The target is a DUF4440 domain-containing protein from Actinacidiphila, possibly one domain of a longer chain: MGMDQVALEAALHDAEQRLQAAVRAGDAQELDRLLDDRVIYTGPDGSTMTKEEDLGAHRSRALAVEVFDQQDLHVTVVDSTGITRVLARLEGTAGGHPFKARLRYTRTWIHADGSWRVLAAHASAVPDLG

The starting design is a 70-residue minibinder: LNAIFELFSPEEKRSYLAIVHHMAKTAIRREYKEAKENGEPEEALKAIQEAREYVTKMYKFYLKEVDKEE

The predicted pose of the binder on its target:
Amino acid sequence: MGMDQVALEAALHDAEQRLQAAVRAGDAQELDRLLDDRVIYTGPDGSTMTKEEDLGAHRSRALAVEVFDQQDLHVTVVDSTGITRVLARLEGTAGGHPFKARLRYTRTWIHADGSWRVLAAHASAVPDLG
Amino acid sequence: LNAIFELFSPEEKRSYLAIVHHMAKTAIRREYKEAKENGEPEEALKAIQEAREYVTKMYKFYLKEVDKEE
């Protein structure tokens, strides 16, 4: 349980940070590497997005995240399954409209072929009470 | 939804609406594309288009309601 667990946890932490950086940069190529082809993202209203829709939104700037300010992070690894739980304040544009929101993400990751990829994600909106 | 939504500031409400409108339109666009690829009848395609128009109308309505709070 020792070194493999610790190494996988560190790699997952790194993967989460790379994902956040890719989102801030609109880096669809890096997102393509970090997202499993099967990924479904579920938003605060229950609507879903596929991988290709998410990549398309970044490429077209229909979704542009200028600020992704991580306020809290929890990392859990069980075998080849990883979970990151992130509280973050985001700013940007969605569908051409500006937003500033605090979101809580839960992402489920799978470790395969030497890397972590996101298999599922869900976000909830959290009021920013100060 | 309404009780918790009332805890959000007007700016947070606008942000929530922008995000969910974008995501809802994306999901409906996918549904239309799939229905068309599957050869579904014109009636089904029109119903999906009406849903997209409805989501946009509701987004605009709620945005105006939020603007009244200021």

The site spans the target's strand and loop residues from Y41 to T50, a helical edge around E53, and the stretches A62 to L63, A94 to A101 and A125 to L129. The binder lays its second helix across this surface, with F8 in the preceding loop and Y59 on the third helix also making contact. None of these binders was made or assayed, so all structures and effects on binding are predictions.

The first variant, F8I/A18L/M23V/R30Y, is predicted to weaken binding greatly, and no reliable bound arrangement emerges. In the starting design, F8 lies against target A125, V126 and P127, while A18 only grazes target A94, H97 and P98. M23 reaches target Y41, G43 and S47 through M49, and R30 hydrogen-bonds to target T48 and forms a salt bridge with E53. The substitutions shrink two side chains, enlarge another and remove a charge, so no single one can be blamed.

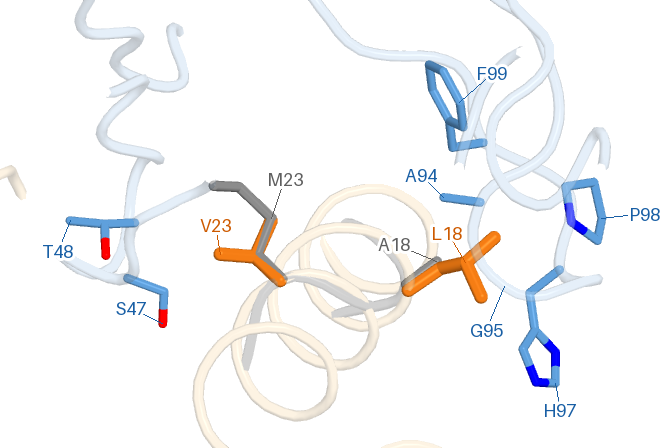
Binder substitutions M23V and A18L, overlaid on the earlier pose, with old side chains gray, new ones orange and target residues, including S47, T48 and H97, blue. These views use one predicted model apiece and draw its polar contacts as dashes; only those that persist from model to model count as bonds in the text.

With M23I alone, predicted affinity falls. The binder's placement becomes uncertain, leaving no new contacts to read. Isoleucine is hydrophobic like methionine but shorter and branched near the backbone, so in this setting it may fit less well between target Y41 and M49.

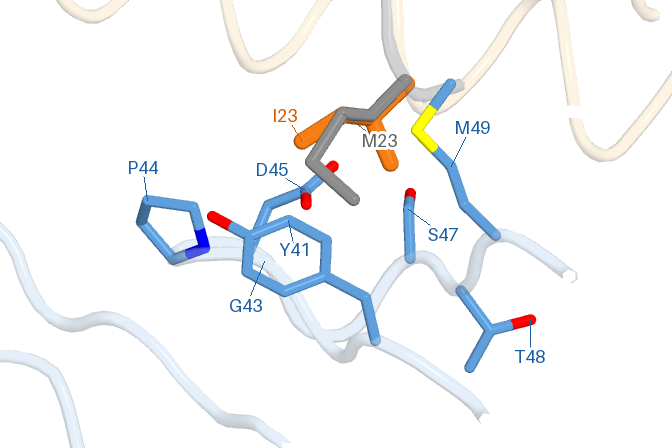
M23I, overlaid on the earlier pose, near target Y41, G43, S47, T48 and M49.

A24K is predicted to boost binding. On the second helix, alanine only brushes target D45 and S47, whereas lysine forms a salt bridge with D45. A long, positive side chain suits this acidic loop residue, and the new pairing probably explains the gain. This variant becomes the best design so far.

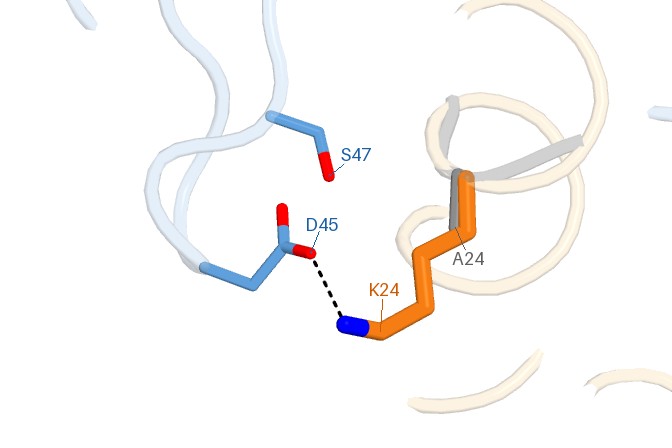
A24K beside target D45 and S47.

I4V leaves predicted affinity about the same. The isoleucine, on the first helix, rests against target P127, and the shorter valine only skims it. That contact seems to contribute little here, and the substitution is not kept.

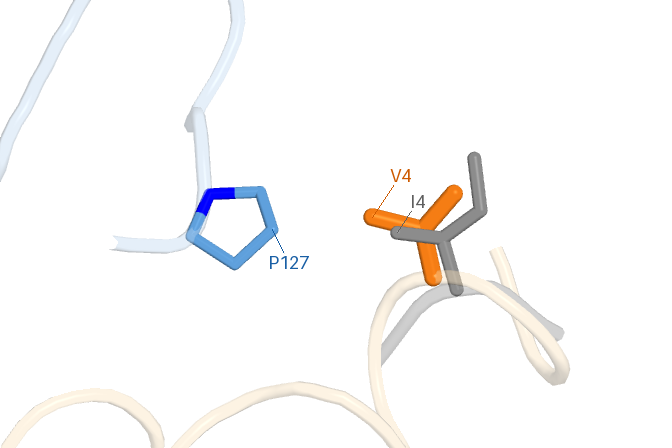
I4V beside target P127.

Predicted affinity rises with H22F. Histidine, midway along the second helix, touches target M49, A62 and A94. Phenylalanine retains these neighbors and adds L63 and G95. This patch is largely nonpolar, so a larger ring without polar nitrogens plausibly covers it better. F22 joins K24 in the best design so far.

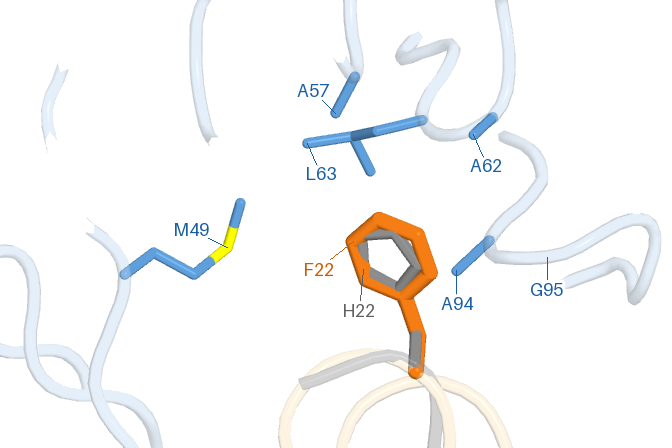
H22F among target M49, A57, A62, L63, A94 and G95.

The variant V20T/M23I/T26I/Y62R is predicted to be advantageous. T20 keeps the valine's contact with target D45 and adds P44. I26 meets target M49 and E53 as threonine did, but offers the methionine a more hydrophobic surface. I23 touches only target S47 and T48, giving up Y41, G43 and M49, and binder F22 also loses M49. Binder position 62, on the third helix, makes no lasting contact before or after.

M23I was damaging alone, so its effect may depend on its surroundings, or the other substitutions may outweigh its cost. The contacts do not single out a cause, and all four are carried forward.

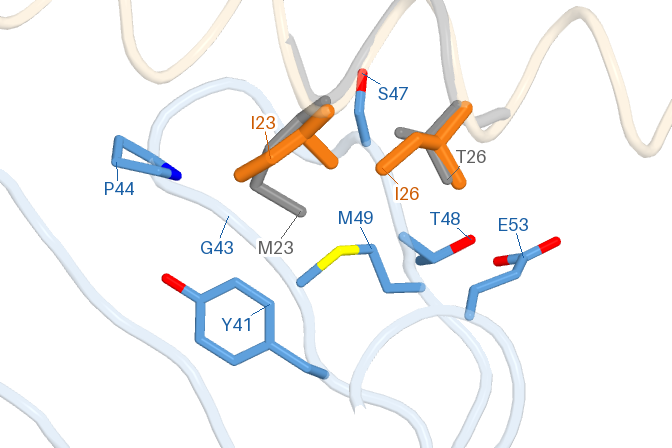
M23I and T26I near target S47, T48, M49 and E53.

N2P/I4V/H21K/A44I is predicted to strengthen binding. K21 hydrogen-bonds to target H97, where the binder's histidine had no persistent partner. V4 now rests against target P127, which I4 no longer held in the preceding design. Binder positions 2 and 44 stay clear of the target. The new hydrogen bond is a plausible contributor, but it is not tested alone, and I4V by itself made no clear difference earlier. This variant is now the best design so far.

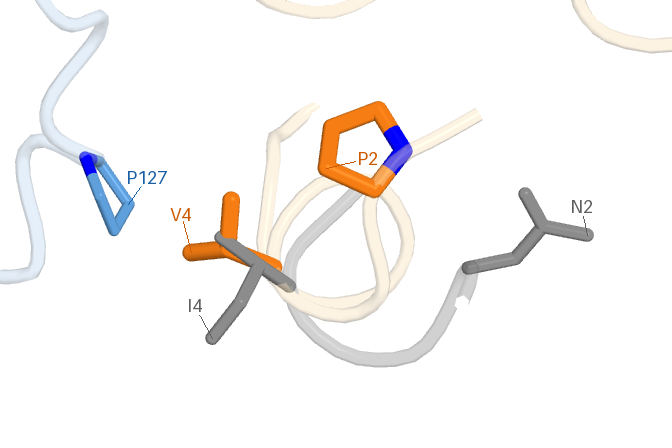
I4V and N2P, shown with target P127.

Predicted affinity is lower with F8I. The phenylalanine covers target A125 and P127, while isoleucine reaches only P127. Nearby, binder L7 and E12 lose their contacts with that proline, and E12 no longer sits close to the like-charged target D128. Farther along, I23 gains target Y41 and K24 gains a hydrogen bond to target S47, without making up the loss. The broad ring appears to help seat this end of the binder, and F8 stays.

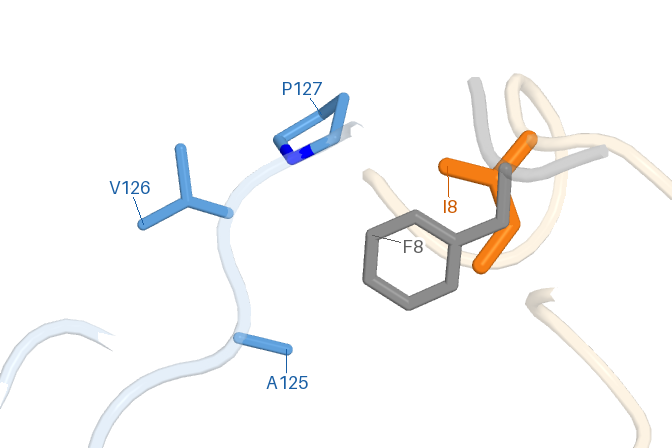
F8I beside target A125, V126 and P127.

E11N/K24H/A27E/Y59N is predicted to diminish binding sharply, leaving no dependable model of the complex. It removes the charges behind the salt bridges from E11 to target K100 and from K24 to target D45, along with the Y59 ring that lies against target H97. It also puts an acid at position 27, where alanine only grazed target T48. Lost charge pairing is a likely factor, although the individual costs are unknown.

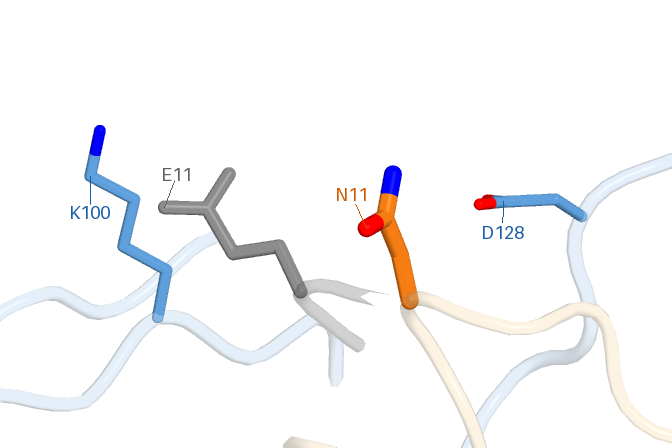
E11N, shown with target K100 and D128.

Predicted affinity falls steeply with E12D/S15D/F22L/R30F, and the binder finds no well-defined position. E12 and S15 had hydrogen-bonded to the target backbone at D128 and K100, respectively. Aspartate shortens the reach of the first and adds charge to the second, next to target F99. Leucine offers less surface than F22 to the patch around target L63, and phenylalanine cannot reproduce the polar bonds of R30. Any of these could contribute.

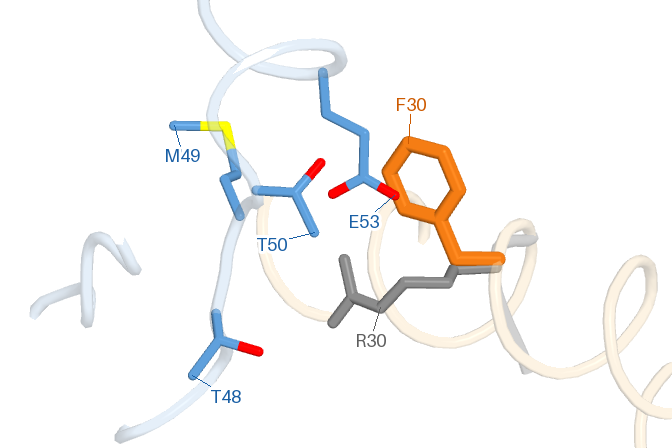
R30F, overlaid on the earlier pose, near target T48, M49, T50 and E53.

R30W on its own is predicted to be severely damaging. No trustworthy docking remains. The arginine, late in the second helix, hydrogen-bonds to both the side chain and backbone of target T48, lies against T50 and pairs with E53. Tryptophan is rigid, uncharged and poorer in hydrogen-bond donors, which suggests that this spot needs arginine's polar network more than it needs bulk.

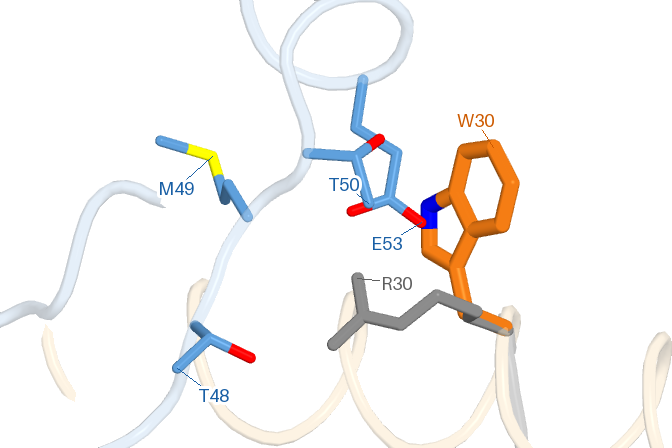
R30W, overlaid on the earlier pose, near target T48, T50 and E53.

I23T is predicted to weaken binding. Threonine keeps the contacts with target S47 and T48 and even adds M49, but binder K21 loses its hydrogen bond to target H97 and K24 fits less closely against target D45. A smaller, polar side chain may seat the helix less well, so I23 is retained.

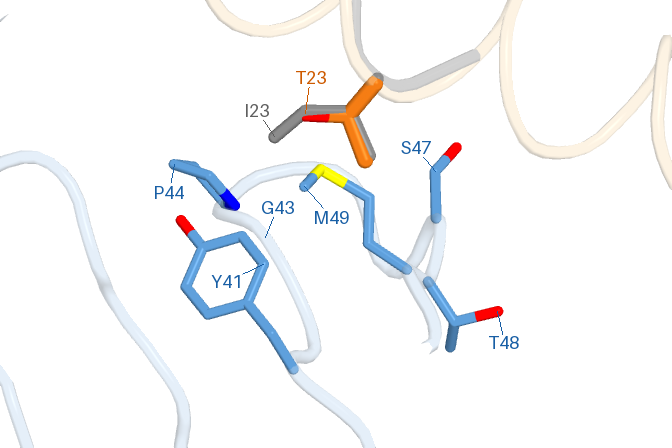
I23T near target S47, T48 and M49.

Predicted affinity is far lower for I19E/F22I/I23F/K24E, whose bound position cannot be modelled reliably. I19E brings a charge to a spot that faced target P44 and F99, and K24E replaces the partner of target D45 with an acid likely to repel it. F22I removes the ring from the patch around target L63, while I23F adds one beside target S47 and T48. These possible costs cannot be separated.

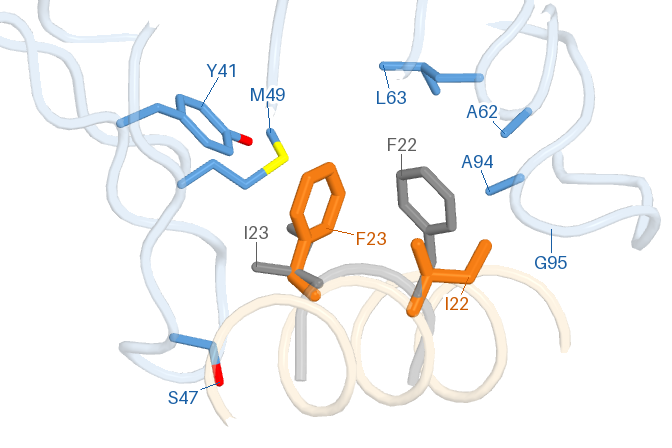
I23F and F22I, overlaid on the earlier pose, near target Y41, S47, M49, L63 and A94.

The variant L7F/F8L/E12R/R30K is predicted to diminish binding greatly, again without a credible complex. L7, F8 and E12 all touched target P127, so that corner is reshaped at once. E12R might have relieved the like-charge approach to target D128, but any benefit is hidden in this combination. R30K keeps the positive charge, though lysine may be unable to bridge target T48 and E53 as arginine does.

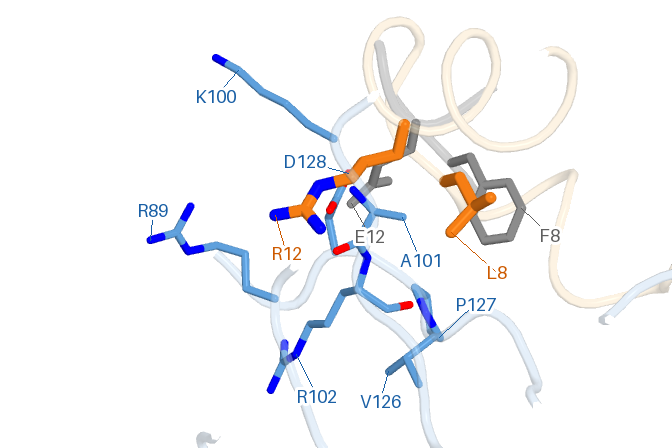
E12R and F8L near target K100, V126, P127 and D128.

With I19R alone, predicted affinity drops sharply. The model no longer settles on a binding mode. Isoleucine sits against target P44 and F99, both nonpolar, and arginine probably forces a long, charged side chain into a place that cannot satisfy it. This also makes I19E a reasonable suspect in the earlier combination.

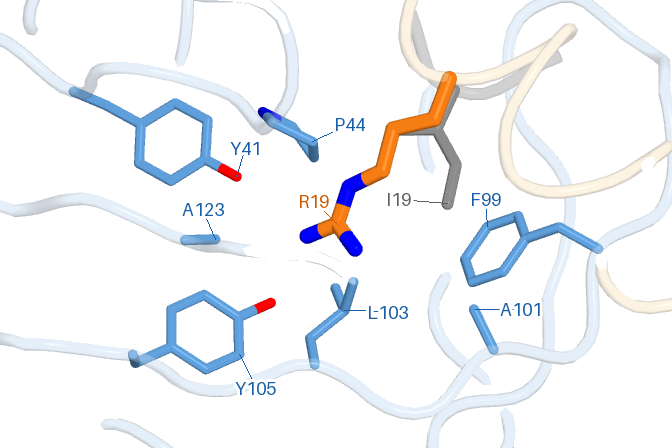
I19R, overlaid on the earlier pose, near target Y41, P44, F99 and A101.

F8N/Y16L/K24H/R30K is predicted to be highly damaging, and its interface is too uncertain to interpret. It removes the F8 ring from target A125 and P127 and the Y16 ring from target P44 and A125. Histidine at 24 is shorter than lysine and mostly neutral, making it a poorer partner for target D45. Lysine again replaces R30, but always in company, so its own effect remains unknown.

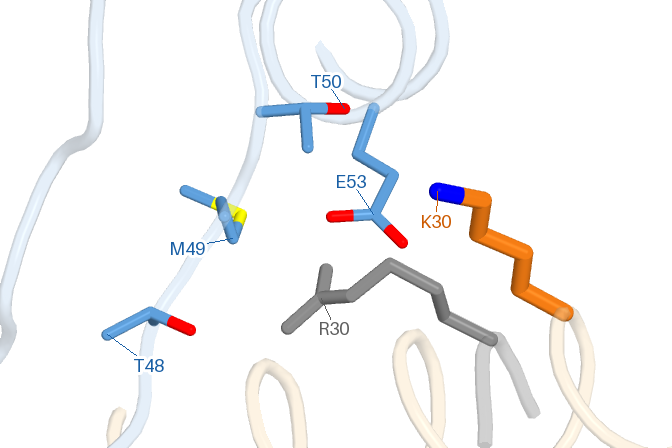
R30K near target T48, T50 and E53.

I23M is predicted to be tolerated, with about the same affinity. The restored methionine adds target Y41, G43 and M49 to the contacts with S47 and T48, while binder F22 loses target A57. Wider contact brings no clear gain, suggesting that either hydrophobic residue serves in this background. I23 stays.

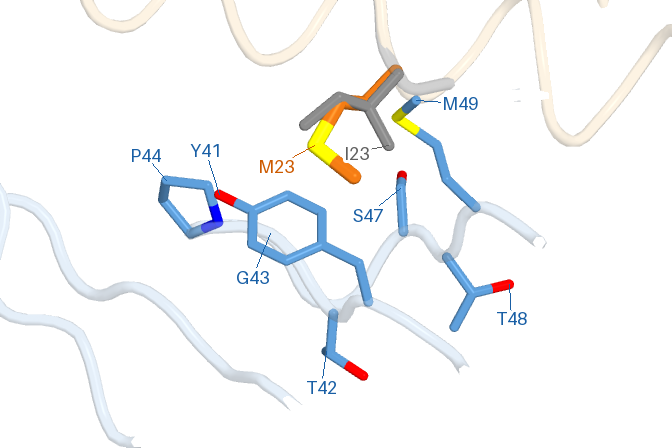
I23M among target Y41, G43, S47, T48 and M49.

The best design overall carries N2P/I4V/V20T/H21K/H22F/M23I/A24K/T26I/A44I/Y62R. Its predicted affinity is far higher than that of the starting design, and its interface is modelled with confidence.

Its sequence is: LPAVFELFSPEEKRSYLAITKFIKKIAIRREYKEAKENGEPEEILKAIQEAREYVTKMYKFRLKEVDKEE

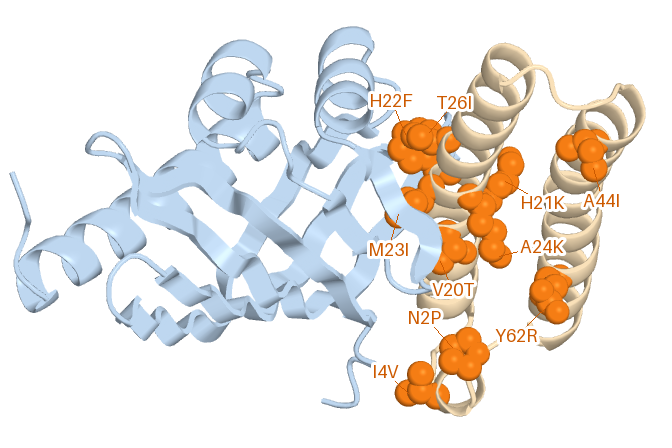
The final complex, with the target pale blue, the binder pale orange and side chains that differ from the start as orange spheres.

For this target, the predictions favor a helix with a nonpolar center and well-placed charges around it. Single substitutions support a hydrophobic I19 against target P44 and F99, phenylalanine at 22 over target A62, L63 and A94, and an aromatic F8 against target A125 and P127. They also support lysine at 24 for target D45 and arginine at 30 for target T48 and E53. Position 23 accepts isoleucine or methionine in the final background, although only methionine held the pose at the start.

Other contacts in the favored design were changed only in groups, so their individual worth is less certain. These include E11 and S15 with target K100, E12 with the backbone of target D128, Y16 with target P44 and A125, K21 and Y59 with target H97, and I26 with target M49. The predictions argue against a charged residue at 19, threonine at 23, an aromatic ring at 30, and trading the ring at 8 for a smaller side chain.